Designing a nanobody against a bacterial polyhydroxyalkanoic acid system protein

The nanobody covers a largely hydrophobic surface of its target, a bacterial polyhydroxyalkanoic acid system protein. Helices, strands and loops meet here, presenting leucine, isoleucine, valine and phenylalanine side chains alongside two positively charged lysines. Every structure and outcome described here is computed, and binding has not been measured.

Target sequence: MKLTLVHQATQEAAIKIIDDKLNELLEQQHEGIEVSDSVKEWDDNIMRFSFSVQKLLFTLEFSGNLIVTDEEAILEGDLPGLLLTFVSEDKVKEILTEEFNKLFNIESK

Starting nanobody sequence: QVQLQESGGGLVQAGGSLRLSCAASGSIISDGPVTWYRQAPGKQREWVATMFWNGGTEYASSVEGRFTLSRDNAKNTVYLQMNSLKPEDTAVYYCNLMILFYDYWGQGTQVTVSS

The two are predicted to dock like this:
């Protein structure tokens, strides 16, 4: 999966906004799911990530990269095959786009 | 906000049929799996059937061959056709839609099968 999102900020501000939001999400309790084994490592403007999500009896593993430029955030990663049994890749992209636009106060067209 | 509304429950004699409806608003009914559960008084909630986003279906062994899932995307609704009903099918039936990691529930509809 590859998803390109426009952030309308500076590269430095976008990195901080994204990193702060990710830290918030990792610290929250999420009803019905458990997030574990999270890794988030920045090398300049590129973040490598991985994490596990457990719901009921199944576990999903996610990994990828986020590249933050002066205008865009580019998410690259693999979706687990088990997830795609429950939701389409297009729906995942739609949800991520909506949350990203909320984070950066960008209106949907 | 995602909302589900169940309908179609009622009183029916054994051997009869009912069709339950689960209508969604605030989301598309095919955004994730739609699952029917049932709960009889004093019992734990029991899985009945699931329709996956791509239209695939799975049924509990207790209802397979008697119950059939279908979906009408234009009405944003999943149906559970229940045939050859037995007194053991008496329960409150609940619809669930799971979008990504979040569950949305309807209010339930009572099905009562008399002998």
């Amino acid at each position: 999966m590859k998803l390109t999102l426009v952030h309308q900020a500076t590269q430095e501000a976008a990195i901080k906004i994204i990193d702060d939001k990710l830290n918030e999400l990792l610290e929250q309790q999420h009803e019905g799911i458990e997030v574990s084994d999270s890794v988030k490592e920045w090398d300049d403007n590129i973040m490598r990530f991985s994490f596990s999500v457990q719901k009921l009896l199944f576990t999903l593993e996610f990994s990828g990269n986020l590249i933050v430029t002066d205008e865009e955030a580019i998410l690259e990663g693999d979706l687990p095959g088990l997830l795609l049994t429950f939701v389409s890749e297009d729906k995942v992209k739609e949800i991520l786009t909506e949350e990203f636009n909320k984070l950066f106060n960008i209106e949907s067209k | 906000q995602v909302q589900l509304q169940e309908s179609g429950g009622g009183l029916v004699q054994a051997g009869g049929s009912l069709r339950l409806s689960c209508a969604a608003s605030g989301s598309i009914i095919s955004d994730g799996p739609v699952t029917w559960y049932r709960q009889a008084p004093g019992k734990q909630r029991e899985w009945v059937a699931t329709m996956f986003w791509n239209g695939g279906t799975e049924y509990a062994s207790s209802v397979e061959g008697r119950f059939t899932l279908s979906r009408d995307n234009a009405k944003n609704t999943v149906y559970l056709q229940m045939n050859s009903l037995k007194p053991e099918d008496t329960a409150v039936y609940y619809c669930n839609l799971m979008i990504l990691f979040y569950d949305y529930w309807g209010q339930g509809t009572q099905v009562t099968v008399s002998s």

Residues are numbered sequentially along each chain, not by an antibody scheme. All three of the binder's variable loops reach the target. In CDR1, D31 forms a salt bridge with target K91, and P33 rests against target F86. In CDR2, F52 also meets target F86, while W53 lies along the target stretch from L84 to S88. In CDR3, M98, L100 and F101 supply nonpolar contacts, and D103 pairs with target K55.

Each trial makes one or two substitutions in the incumbent, the best design so far, and is judged against it. Substitutions always refer to the binder.

1. What happens when P33Q and D103L are made together? Predicted binding is far weaker, and the starting design stays. Binder P33 normally rests on target F86, and binder D103 forms a salt bridge with target K55, but the variant cannot be placed reliably on the target. Leucine cannot pair with a charge, and glutamine puts a longer, polar side chain beside an aromatic ring. Either could account for the loss.

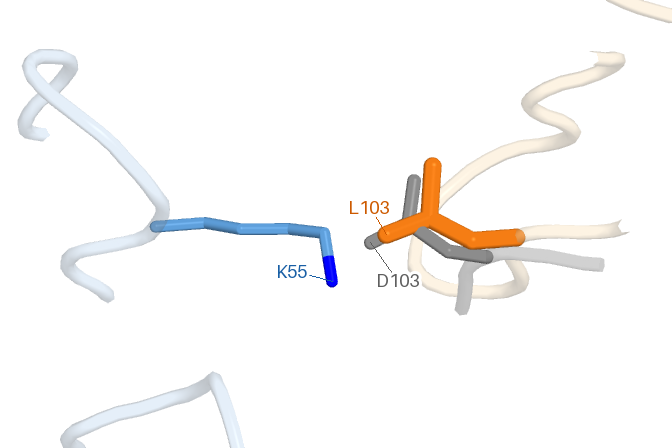
D103L is shown near target K55, with the old side chain in gray, the new one in orange and the target residue in blue. Dashes in these pictures mark polar contacts in a single prediction; only those that persist from model to model count as bonds in the text.

2. How does the design fare with D31I and W53N? It scores far below the incumbent. Binder D31 supplies the charge opposite target K91, while binder W53 hydrogen bonds to the backbone of target L84 and T85 and covers target F86, V87 and S88. With both replaced, no dependable binding arrangement emerges. The missing charge and the missing broad ring are both plausible causes.

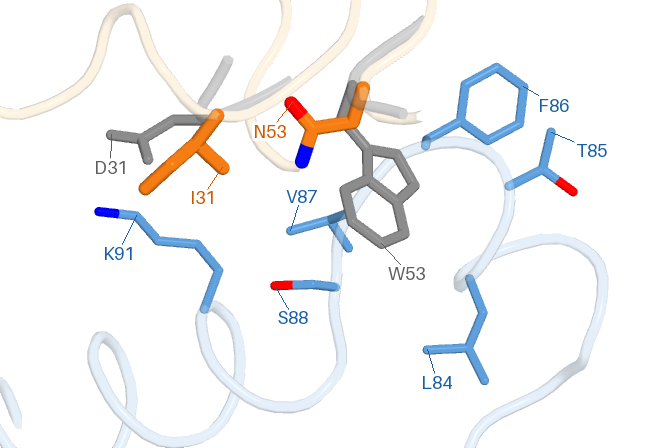
W53N and D31I, overlaid on the earlier design's pose, appear with target L84 through S88 and K91.

3. What do I99N and L100I do to CDR3? The pair is predicted to be severely damaging. In the incumbent, I99 only grazes target K91 and I95, whereas L100 sits against the helical target residues L83 and I95. The variant's position is uncertain. Asparagine brings polarity to a nonpolar stretch, and isoleucine branches closer to the backbone than leucine, so either might disturb the loop's fit.

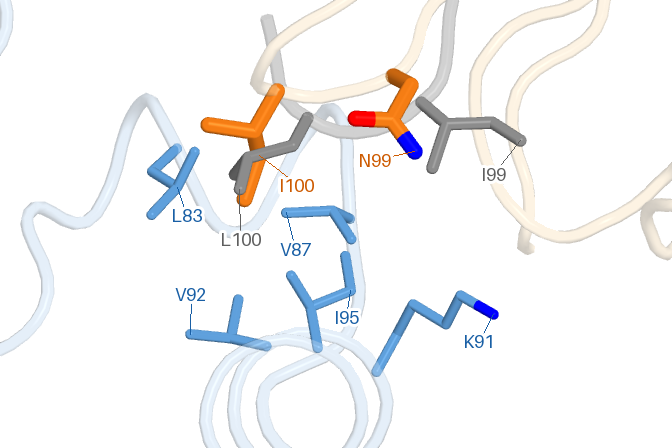
L100I and I99N are laid onto the earlier design's pose beside target L83, V87, K91, V92 and I95.

4. What is the effect of L100H alone? The modelled interface deteriorates sharply. The leucine's contacts with target L83 and I95 give way to a complex too uncertain to interpret. Because only one residue changes, the loss belongs to binder position 100. Histidine's polar ring probably suits these hydrocarbon neighbors less well than leucine does.

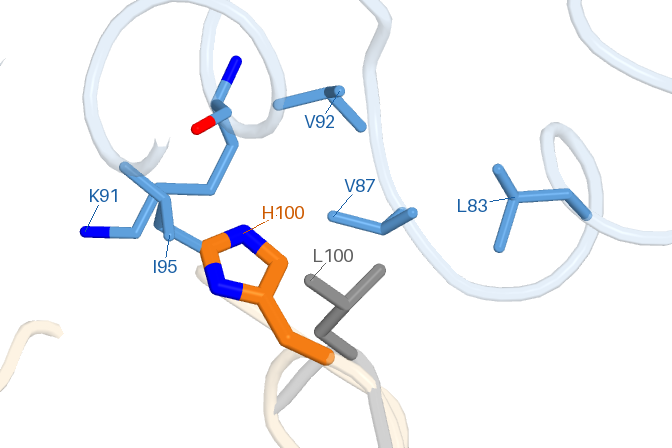
L100H is superimposed on the earlier design's pose among target L83, V87, K91, V92 and I95.

5. Does I28S, in CDR1, make a difference? It is predicted to be tolerated, scoring about level with the incumbent, and is not carried forward. Neither the isoleucine nor the serine keeps up a contact with the target. That may be why a considerable change in size and polarity matters so little here.

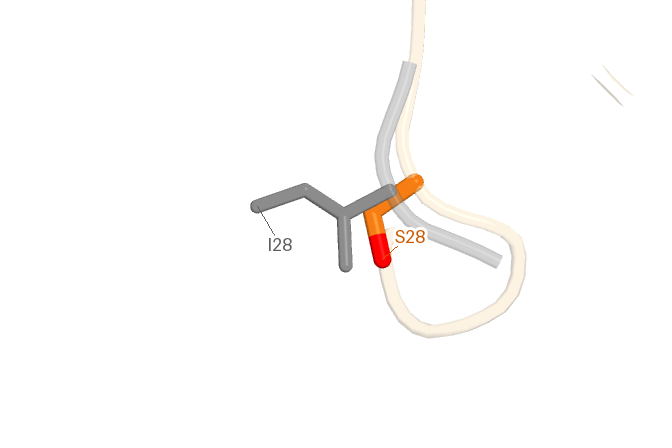
I28S is shown with no target residue near enough to draw.

6. How does F101N affect the complex? The variant is a much poorer predicted binder. Binder F101 reaches target I33 in a loop and target V53, L60 and F62 in the strands, and its backbone hydrogen bonds to target K55. With asparagine, the nanobody has no well-defined placement. Asparagine has the same backbone groups, so the likely problem is a small polar side chain facing a hydrophobic patch.

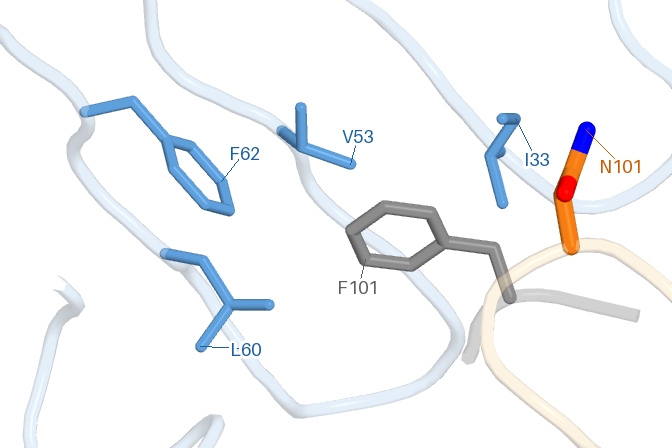
F101N is drawn with target I33, V53, L60 and F62.

7. What follows from L100E? Predicted binding is much weaker. Where leucine lies against target L83 and I95, no trustworthy contacts can be assigned to glutamate. Burying a carboxylate among nonpolar groups strips away its water with little in return. Together with L100H, this suggests that binder position 100 needs a hydrophobic side chain.

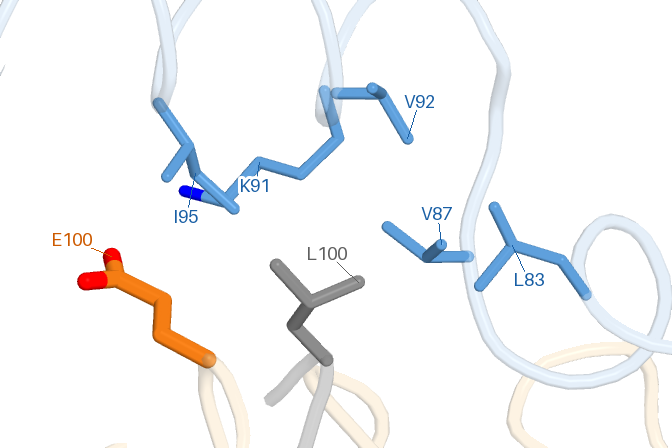
L100E appears among target L83, V87, K91, V92 and I95.

8. How does CDR1 respond to D31Y? This substitution is predicted to be highly damaging. The aspartate both touches target K91 and forms a salt bridge with it, while the tyrosine variant finds no clear seat on the target. Tyrosine is neutral and much bulkier, so lost charge pairing, crowding or both may be responsible. Unlike trial 2, this shows that replacing binder D31 can be enough by itself.

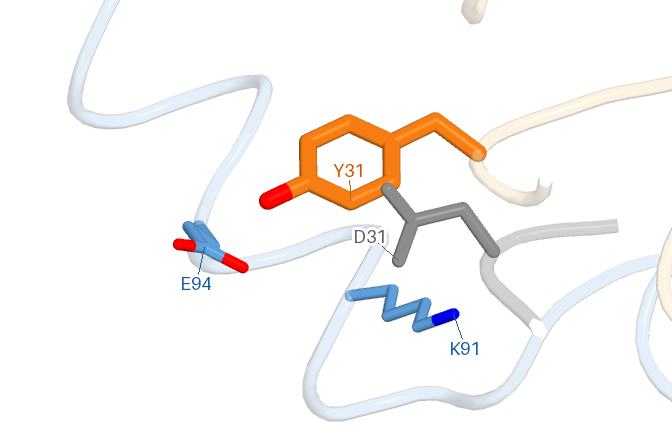
D31Y is shown beside target K91 and E94.

9. What comes of combining W53N with M98F? The result scores far below the incumbent, which is still the starting design. Binder W53 spans target L84 to S88, and binder M98 contacts target K55 and F86, but the new residues cannot be located with confidence. Asparagine offers much less surface than tryptophan, and phenylalanine is less pliable than methionine. W53N also features in trial 2, though neither trial separates it from its partner.

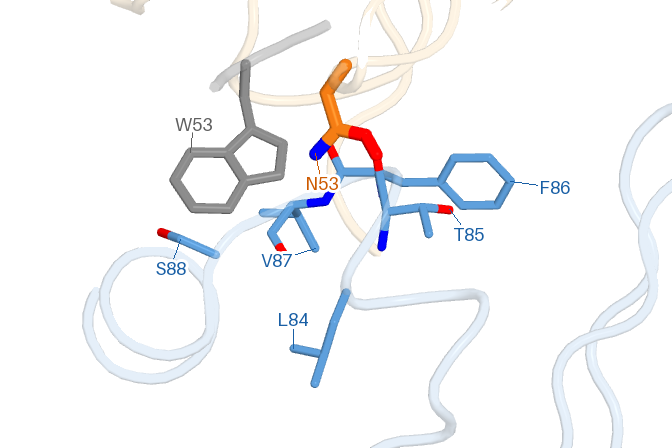
W53N is drawn along target L84, T85, F86, V87 and S88.

10. What happens with P33T and F101L? The modelled interface improves, and this variant becomes the incumbent. Binder T33 keeps the contact that proline makes with target F86 and adds a hydrogen bond to that residue's backbone. Binder L101 retains the backbone hydrogen bond to target K55 and lies against target I33 and K55, giving up the phenylalanine's contacts with target V53, L60 and F62. The new hydrogen bond is an attractive explanation, with leucine preserving the nonpolar character that F101N removes, but the gain can only be assigned to the pair.

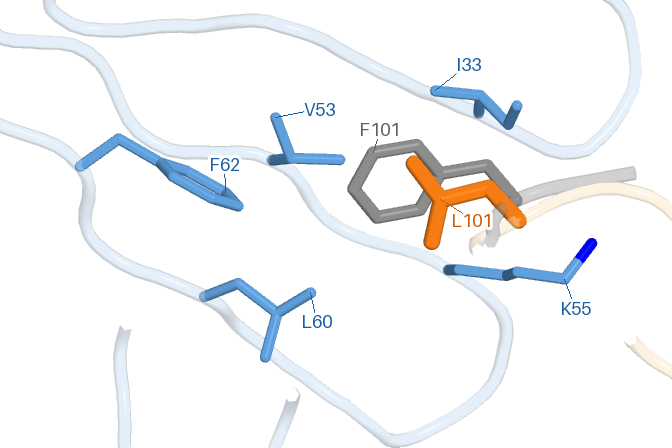
F101L is shown with target I33, V53, K55, L60 and F62.

11. How do D31Y and F52P affect the new incumbent? They make it a far poorer predicted binder and are discarded. Before the change, binder D31 pairs with target K91, and binder F52 leans on target T85 and F86. Afterward the binding geometry is unresolved. D31Y is damaging alone in trial 8 and might explain the whole loss. Proline removes an aromatic ring and constrains the CDR2 backbone, but its share is unknown.

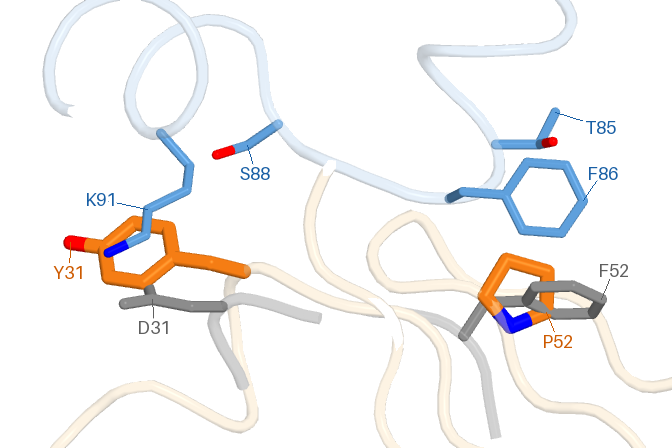
D31Y and F52P appear with target T85, F86, S88 and K91.

12. What does D103Q do on its own? Predicted binding becomes far weaker, so the aspartate stays. Its salt bridge with target K55 is reduced to a glancing contact from glutamine. Glutamine is still polar and can form hydrogen bonds, but it is longer and uncharged. The likely lesson is that this CDR3 position needs a negative charge and that polarity alone is insufficient.

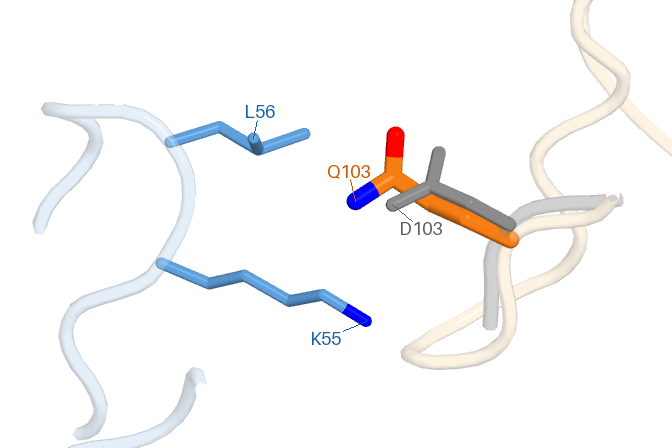
D103Q is drawn next to target K55 and L56.

13. What is the result of Y102K? It is predicted to be advantageous and joins P33T and F101L in the incumbent. Although binder position 102 lies between two interface residues in CDR3, neither tyrosine nor lysine touches the target consistently. The contacts therefore do not explain the gain. An indirect effect on the loop's shape or its exposure to water is possible.

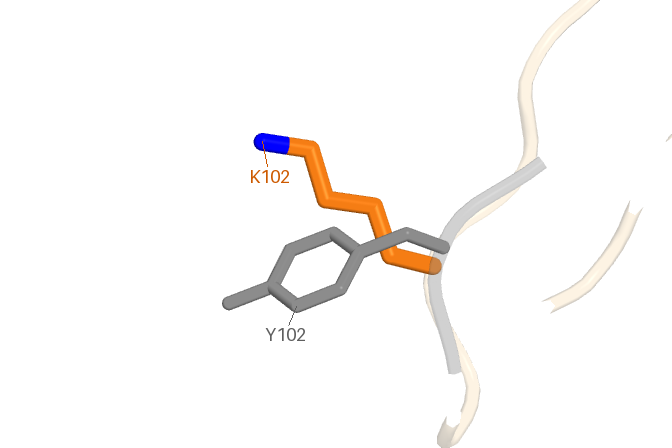
Y102K is shown without target residues, as none lies close enough to draw.

14. How does the design fare when I28S accompanies L100F? It scores above the incumbent, and both substitutions are carried forward. Binder position 28 still has no lasting contact with the target. Binder F100 keeps the leucine's contacts with target L83 and I95 and also reaches target F62 and V92, spanning helical and strand residues. Next door, binder L101 gains target V53 and loses the packing it has by this stage against target K55 and L60. The larger ring may fill the hydrophobic site more fully, though this trial cannot credit it alone.

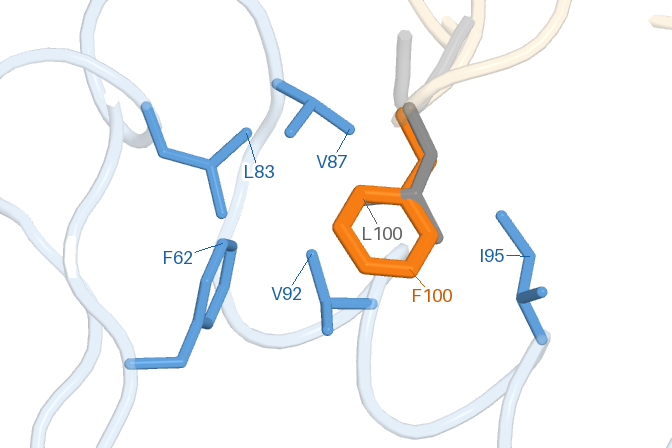
L100F appears among target F62, L83, V87, V92 and I95.

15. What happens when F100L restores the leucine while binder S28 stays? Predicted binding is about unchanged, and the incumbent keeps F100. Leucine retains target L83 and I95 but loses target F62 and V92. Binder L101 meanwhile leaves target V53 and returns to target K55 and L60, which may compensate. The ring's extra contacts thus bring no clear benefit by themselves. Since I28S alone is neutral in the earlier setting of trial 5, neither substitution clearly accounts for the gain in trial 14.

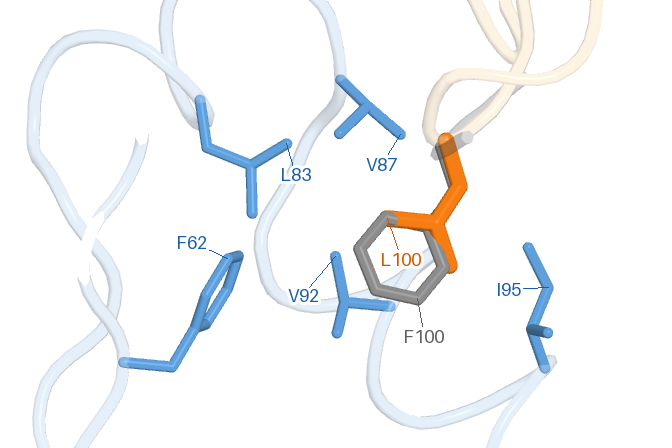
F100L is drawn with target F62, L83, V87, V92 and I95.

16. What do T33I and I99M do together? The modelled interface deteriorates greatly, and neither is kept. In the incumbent, T33 touches target F86 and hydrogen bonds to its backbone, while I99 now rests against target K91. The variant yields no reliable complex. Isoleucine branches like threonine but lacks its hydroxyl, so a lost hydrogen bond is a reasonable suspect. The longer, more flexible methionine could also contribute.

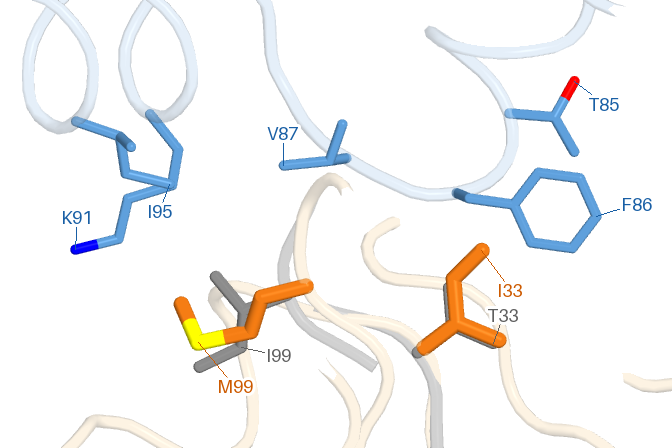
T33I and I99M, placed on the earlier design's pose, are shown with target T85, F86, V87, K91 and I95.

17. How does the pairing of I99N and D103N turn out? The variant scores far below the incumbent and is set aside. Binder I99 contacts target K91 and binder D103 pairs with target K55, but where the two asparagines would sit is unclear. D103N nearly preserves shape while removing charge, so the result agrees with trial 12. However, I99N also appears in the damaging pair of trial 3, and either substitution could be responsible.

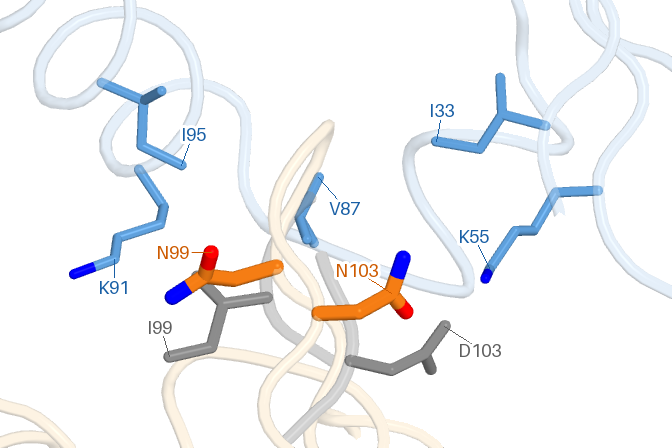
I99N and D103N appear with target I33, K55, V87, K91 and I95.

The best design overall comes from trial 14 and carries I28S, P33T, L100F, F101L and Y102K. It is a far better predicted binder than the starting nanobody, and its interface is modelled with moderate confidence.

Final nanobody sequence: QVQLQESGGGLVQAGGSLRLSCAASGSSISDGTVTWYRQAPGKQREWVATMFWNGGTEYASSVEGRFTLSRDNAKNTVYLQMNSLKPEDTAVYYCNLMIFLKDYWGQGTQVTVSS

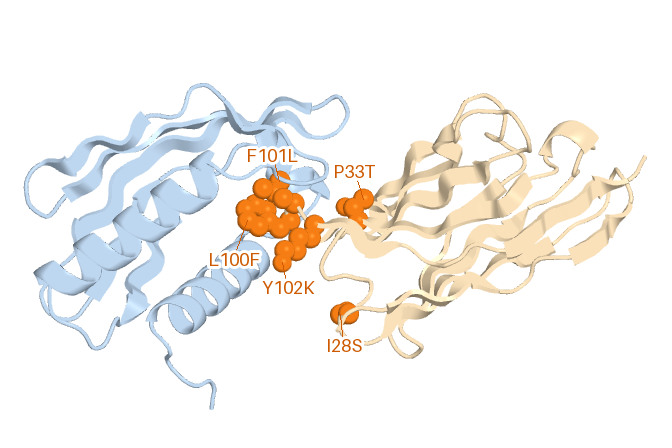
The whole final complex shows the target in pale blue and the binder in pale orange, with side chains that differ from the start as orange spheres.

For this target, the predictions favor hydrophobic contacts supported by two salt bridges. Binder D31 and D103 face target K91 and K55, and a neutral replacement at either position, D31Y or D103Q, is enough to weaken predicted binding greatly. Binder positions 100 and 101 call for sizeable nonpolar side chains, with leucine and phenylalanine each accommodated, to meet the target's helical L83 and I95 and the strand surface around its V53.

Around target F86, the favored design has binder T33 reaching the backbone with a hydrogen bond, backed by the aromatic F52 and W53 and the nonpolar M98. Binder I99 adds a contact with target K91. These preferences are less certain because they come only from paired substitutions. Away from direct contact, the predictions prefer lysine to tyrosine at binder position 102 and accept serine at position 28. The clearest things to avoid are removing either lysine-facing negative charge and putting polar or charged side chains at binder positions 100 and 101.